Our target is the bacterial copper-sensing transcriptional repressor CsoR.

Target sequence: MSEHPSHSEQLPRLNRAAGQIEGIKRMIGEGQYCVDILTQLRAVRSALKTIELSVLETHMKSCLTDRCCTGEKQRDDQITEIMTLLKKYE

Starting minibinder: SEKEEKKKIAKLIIKDIKKAKKKAKKIAKKAPKKISKKLDAFIDSAFKAQLEYLEAFVEAGASPEQLEDLRKDINEMNDSILETLEIIVKNQ

Modelled complex:
Amino acid sequence: MSEHPSHSEQLPRLNRAAGQIEGIKRMIGEGQYCVDILTQLRAVRSALKTIELSVLETHMKSCLTDRCCTGEKQRDDQITEIMTLLKKYE
Amino acid sequence: SEKEEKKKIAKLIIKDIKKAKKKAKKIAKKAPKKISKKLDAFIDSAFKAQLEYLEAFVEAGASPEQLEDLRKDINEMNDSILETLEIIVKNQ
Repeated sequence: MSEHPSHSEQLPRLNRAAGQIEGIKRMIGEGQYCVDILTQLRAVRSALKTIELSVLETHMKSCLTDRCCTGEKQRDDQITEIMTLLKKYE
Repeated sequence: SEKEEKKKIAKLIIKDIKKAKKKAKKIAKKAPKKISKKLDAFIDSAFKAQLEYLEAFVEAGASPEQLEDLRKDINEMNDSILETLEIIVKNQ
């Protein structure tokens, strides 16, 4: 069994974003209006941000319920790691 | 009309997001102040990203079916966030 959390629930979300990217490539090839292209780009960027935060959330849960990533961390080290990661979002 | 249907679904998603955010904030307040502050920042960032995604997805021409799928996905994300916040607070 894996000692690290699964992030497999992100794959459908990533597949959706990949499809949106293919749509943008087609819009550019067709010479569509730039504002429409920008709207689609913002949608993809926003989707990726939600995926990023979901990955972080899954990691935090794993650190507190199971072994997380690198073996023999003590609980104090796990809490410190989570607080360090959360600092990025202050 | 389809436009009116999209607006109805988007409003429901916004309501779901705001309700989950309020629950998340209540959970985070149970933690010591130092940790609660960092959880509060994460909560603000996570729910802002969801609202921005919804807005951009609607602007990009999402169908009612795509918006319903997004709603399901957001609710699953938020159930996970709430559970994770409870676990974090309990381990303090």

Every structure and outcome here is computed rather than measured, so real binding may differ.

## Trial 1: E59W

Introduced into the starting design, our first template, E59W produces a loss in predicted binding. E59, on the binder's second helix, forms a salt bridge with target R42. Tryptophan cannot pair charges that way, which may explain the loss, but the variant has no reliable pose for us to inspect. We keep E59.

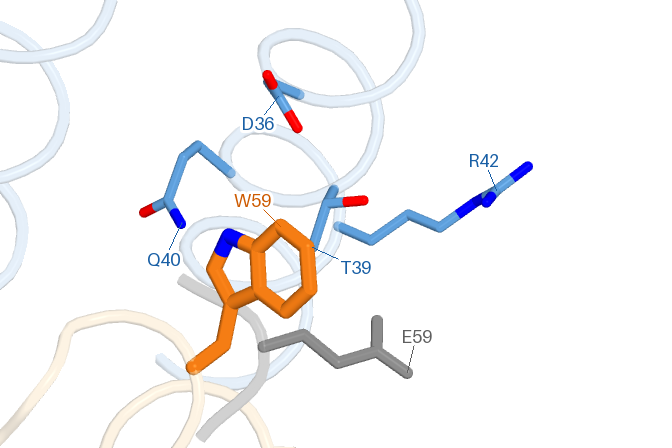
E59W near target Q40 and R42, with the old side chain gray, the new one orange and target residues blue. Here and below, any dashes link polar atoms that lie close in one sampled model; the description keeps to bonds found in a majority of the models.

## Trial 2: I35R

Predicted binding strength for I35R seems level with the template. On helix 2, I35 only grazes target M83, whereas arginine forms a salt bridge with target D76 and rests against I79. Meanwhile, binder M77 loses target R13, and binder N91 its hydrogen bond to target R75. Perhaps these changes cancel. I35 stays.

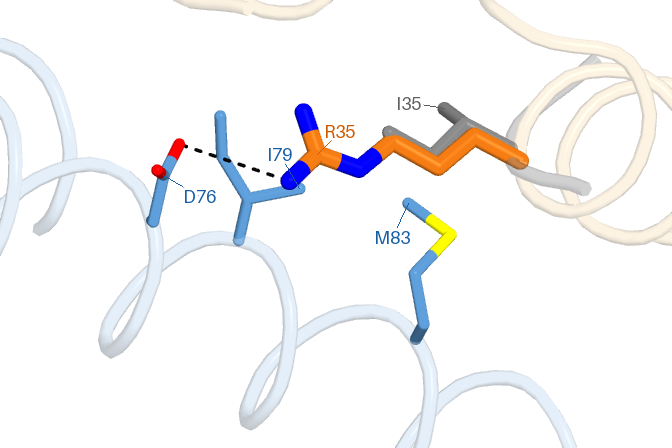
I35R with target D76, I79 and M83.

## Trial 3: T84E

Next we examine T84E, and the result is a large loss in modelled binding. T84, on helix 3, hydrogen-bonds to target E57 and lies against both E57 and K61. The variant cannot be placed with confidence, but a longer, negative side chain beside E57 would plausibly bring crowding and repulsion.

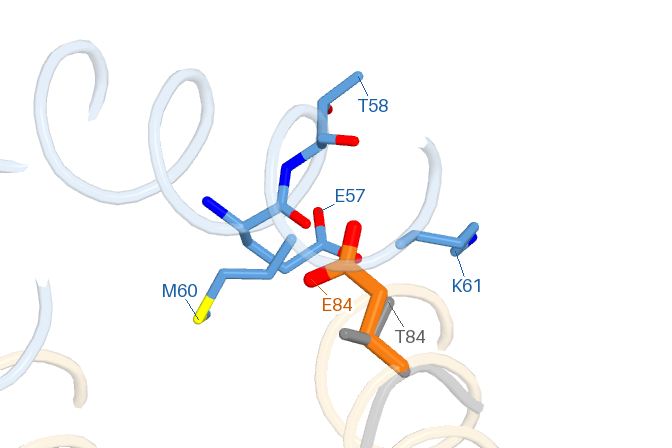
T84E laid onto the template's pose, near target E57 and K61.

## Trial 4: F42V

If we apply F42V, binding is expected to fall sharply. From helix 2, F42 nestles among target L56, E57, M60 and L86, a mostly hydrophobic patch. No dependable pose emerges with valine, which is probably too small to fill that space.

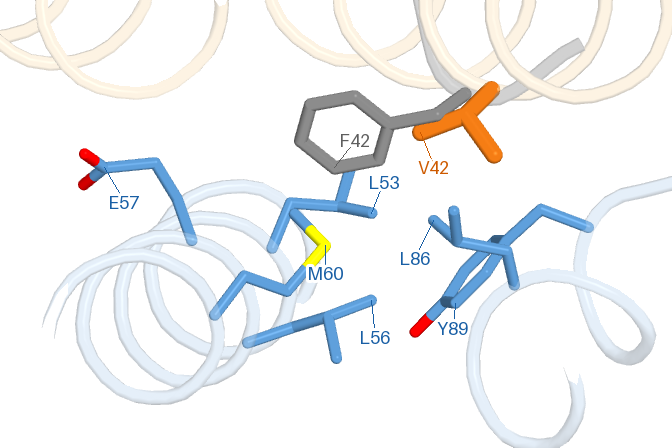
V42 of the F42V variant overlaid on the template's pose, with target L56, E57, M60 and L86.

## Trial 5: Y53I

Computed affinity following Y53I turns out far lower. This helix 2 tyrosine covers target S46, A47 and T50 and hydrogen-bonds to R16. Isoleucine offers neither a broad ring nor a hydroxyl, a likely cause, although how the variant would sit is uncertain.

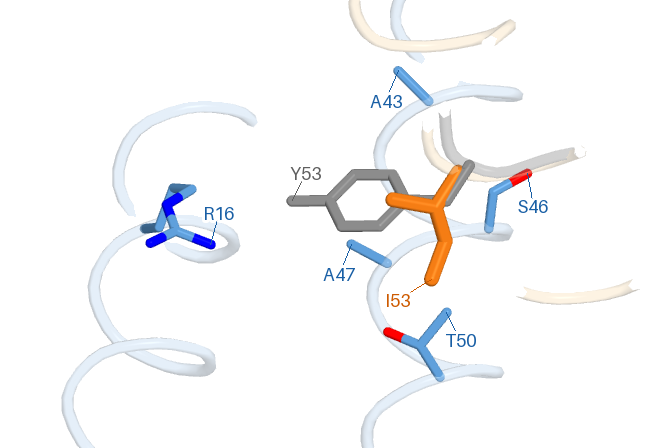
Y53I superimposed on the template's pose, beside target R16, S46, A47 and T50.

## Trial 6: F42W

F42W on the target: probably a wash, by prediction. Tryptophan keeps phenylalanine's contacts with target M60 and L86 but gives up L56 and E57. Set beside valine, this suggests that the position needs hydrophobic bulk and has some latitude in ring shape. Our template is still the starting design.

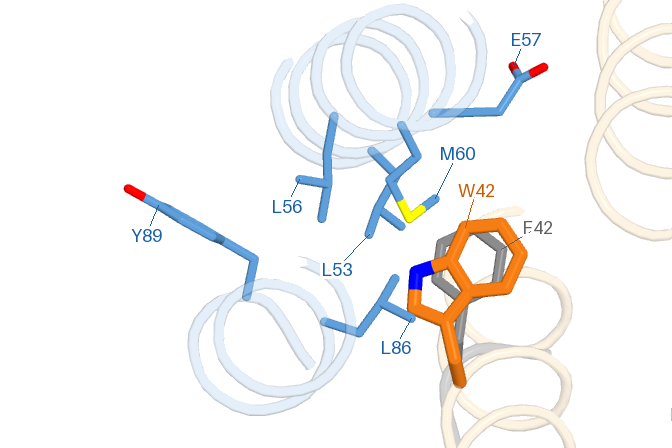
F42W among target L56, E57, M60 and L86.

## Trial 7: S45I

Introduced into the template, S45I produces a large gain in predicted binding. The small, polar serine on helix 2 scarcely reaches target L53 and Y89. Isoleucine settles against both, along with L86 and E90, plausibly extending the hydrophobic contact around binder F42.

Other contacts shift too. Binder K38, M77 and I88 pick up target I79, T50 and K61, respectively. Binder S80 and E83 lose their polar links to target K61, and binder I87 leaves target L64. We carry S45I forward.

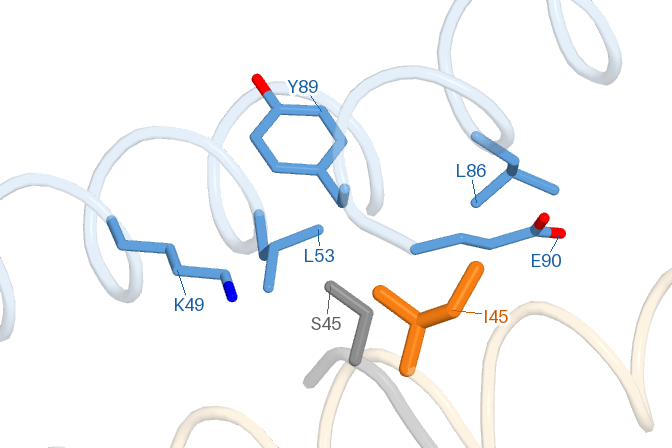
S45I with target L53, L86, Y89 and E90.

## Trial 8: M77Q

Modelled binding for M77Q seems weaker than for the new template. M77, on helix 3, lies against target R13 and T50. Glutamine still touches R13 and adds hydrogen bonds to target S54 and the backbone of T50. Why no benefit? Those bonds may not repay the cost of taking an amide out of water. M77 stays.

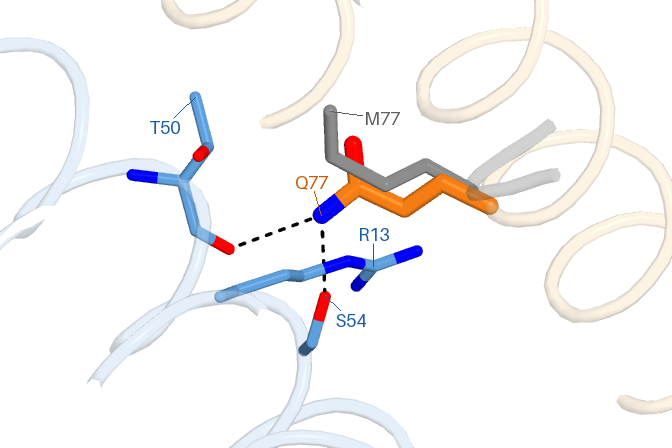
M77Q near target R13, T50 and S54.

## Trial 9: Y53D

We turn to Y53D, and the result is a large loss in predicted binding. In this template, Y53 still covers target S46, A47 and T50, while aspartate yields no trustworthy pose. Both a hydrophobic and a charged replacement fare badly, so the ring itself probably matters.

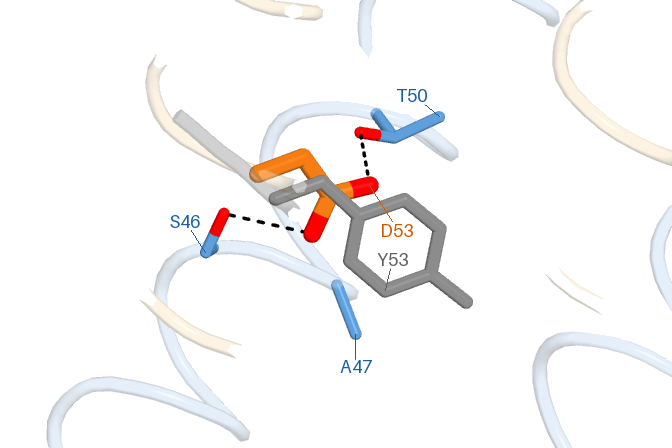
Y53D beside target S46, A47 and T50.

## Trial 10: S80R

If we apply S80R, binding is expected to go down. S80, on helix 3, hydrogen-bonds to target E57. Arginine instead reaches target E9 and forms a salt bridge. That new pairing is apparently a poor trade for serine's short link to E57, and we keep S80.

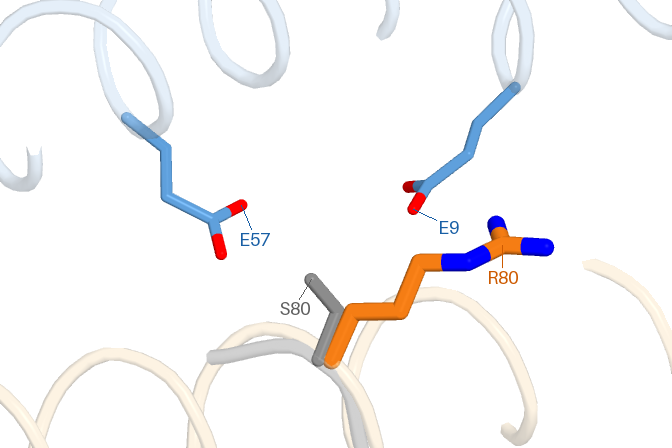
S80R with target E9 and E57.

## Trial 11: F57N

Computed affinity following F57N turns out higher. Binder F57, on helix 2, merely brushes target Q20, and asparagine only skims target A43 and S46. Such faint contacts do not explain the gain. F57N joins S45I in the template.

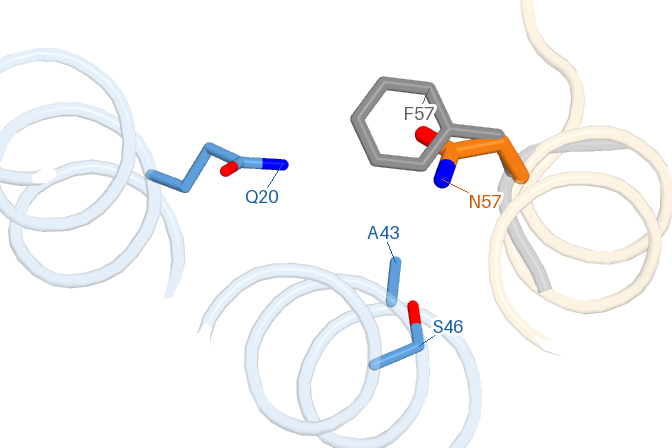
F57N near target Q20, A43 and S46.

## Trial 12: A49L

A49L on the target: a probable impairment of modelled binding. A49, on helix 2, sits against target K49. Leucine contacts target L53 and Y89 instead. Around it, binder I45 loses L53, binder F42 trades target L56 for L53, and binder Q92 loses its hydrogen bond to target R75. The extra bulk may disturb an already snug fit.

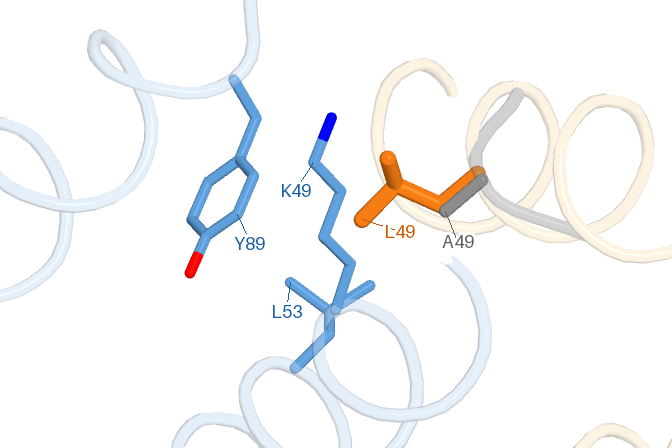
A49L with target K49, L53 and Y89.

## Trial 13: A49F

Introduced into the template, A49F produces a loss in predicted binding. Phenylalanine retains target K49 and adds L53 and Y89, while binder F42 also gains L53. So added contact is no guarantee of improvement. With leucine and phenylalanine both falling behind, this position seems to prefer a small side chain, and alanine stays.

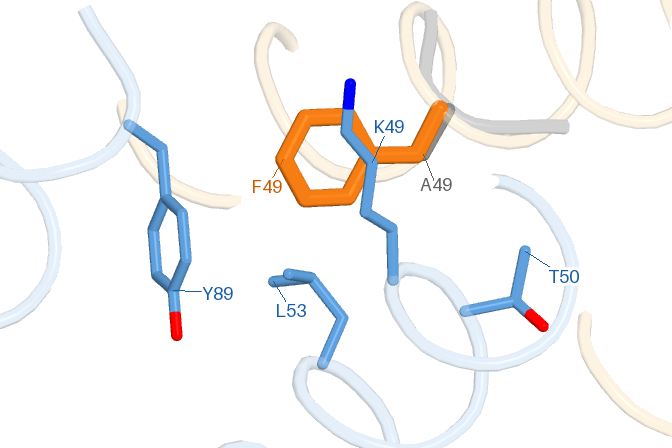
A49F among target K49, T50, L53 and Y89.

## Trial 14: E52D

Predicted binding strength for E52D seems on a par with the template. E52, on helix 2, forms a salt bridge with target K49. The shorter aspartate loses it and makes only glancing contact with target S46, suggesting that the bridge contributes little. We retain E52.

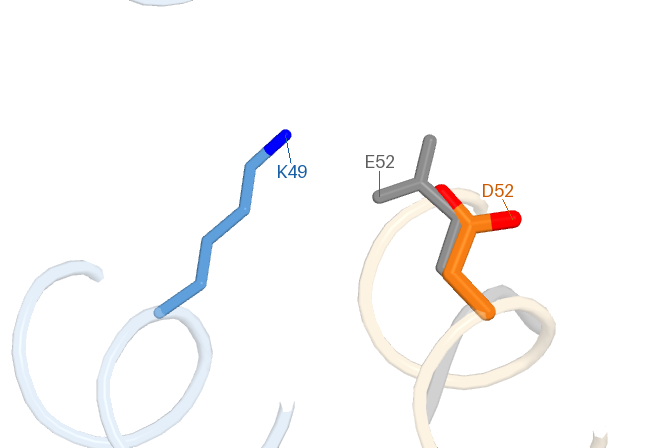
E52D beside target K49.

## Trial 15: K38L

We examine K38L, and the result is a gain in computed binding over the template. K38, on helix 2, leans on target I79 and M83. Leucine keeps both and adds M60 and I82, although binder F42 loses target L56. This nonpolar patch plausibly suits leucine better than a charged lysine. We carry the mutation forward.

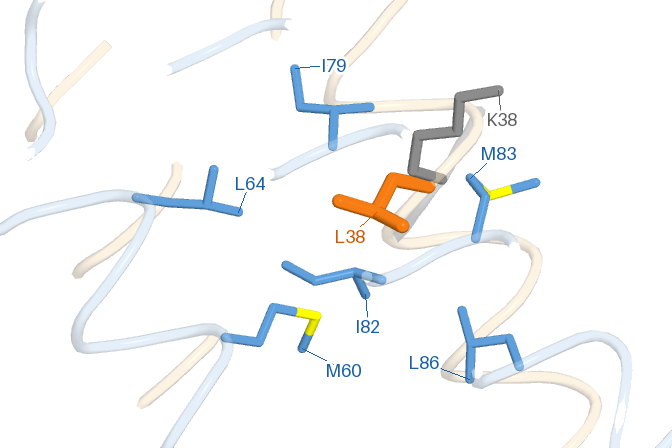
K38L among target M60, I79, I82 and M83.

## Trial 16: M77Q

If we apply M77Q to this template, binding is expected to stay flat. Glutamine replaces methionine's packing against target R13 and T50 with hydrogen bonds to S54 and the T50 backbone. The same mutation is a setback before F57N+K38L, and the contacts do not explain the difference. In neither setting do the hydrogen bonds bring a gain, so M77 stays.

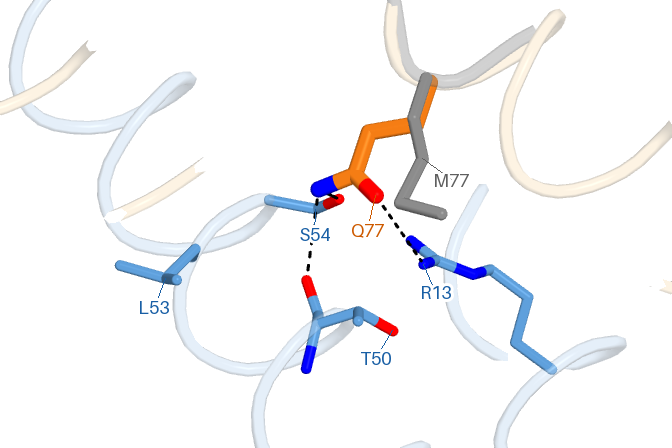
M77Q with target R13, T50, L53 and S54.

## The design and its lessons

The best design overall is K38L+S45I+F57N, predicted to bind far better than the start.

Its sequence: SEKEEKKKIAKLIIKDIKKAKKKAKKIAKKAPKKISKLLDAFIDIAFKAQLEYLEANVEAGASPEQLEDLRKDINEMNDSILETLEIIVKNQ

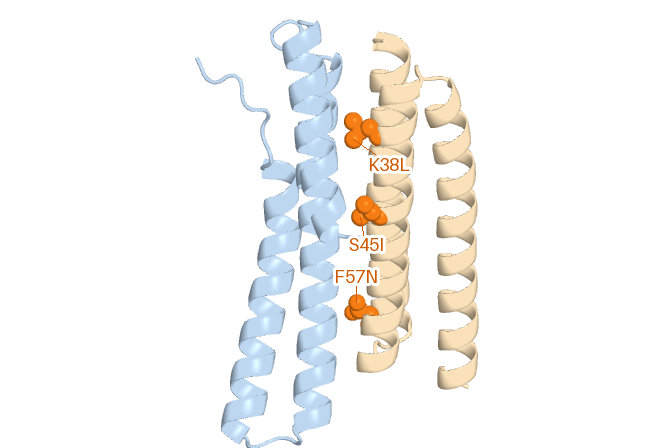
The whole final complex, target pale blue and binder pale orange, with the side chains of K38L+S45I+F57N as orange spheres.

So what does CsoR want from a binder? The predictions favor a hydrophobic stripe along helix 2: leucine at 38, a large aromatic at 42 and isoleucine at 45. Together these meet target L53, M60, I79, I82, M83, L86 and Y89. Farther along the binder's helix, they favor a small residue at 49, tyrosine at 53 and, for unclear reasons, asparagine over phenylalanine at 57.

On helix 3, they favor short hydroxyl side chains at 80 and 84, both hydrogen-bonded to target E57, and methionine does at least as well as glutamine at 77. Binder D73 pairs with target R13 and R16, though no trial tests its importance. Binder positions 35 and 52 tolerate the mutations tried.

The predictions argue against removing the rings at 42 and 53, adding bulk at 49, placing long charged side chains at 80 or 84, and exchanging the salt-bridging E59 for tryptophan.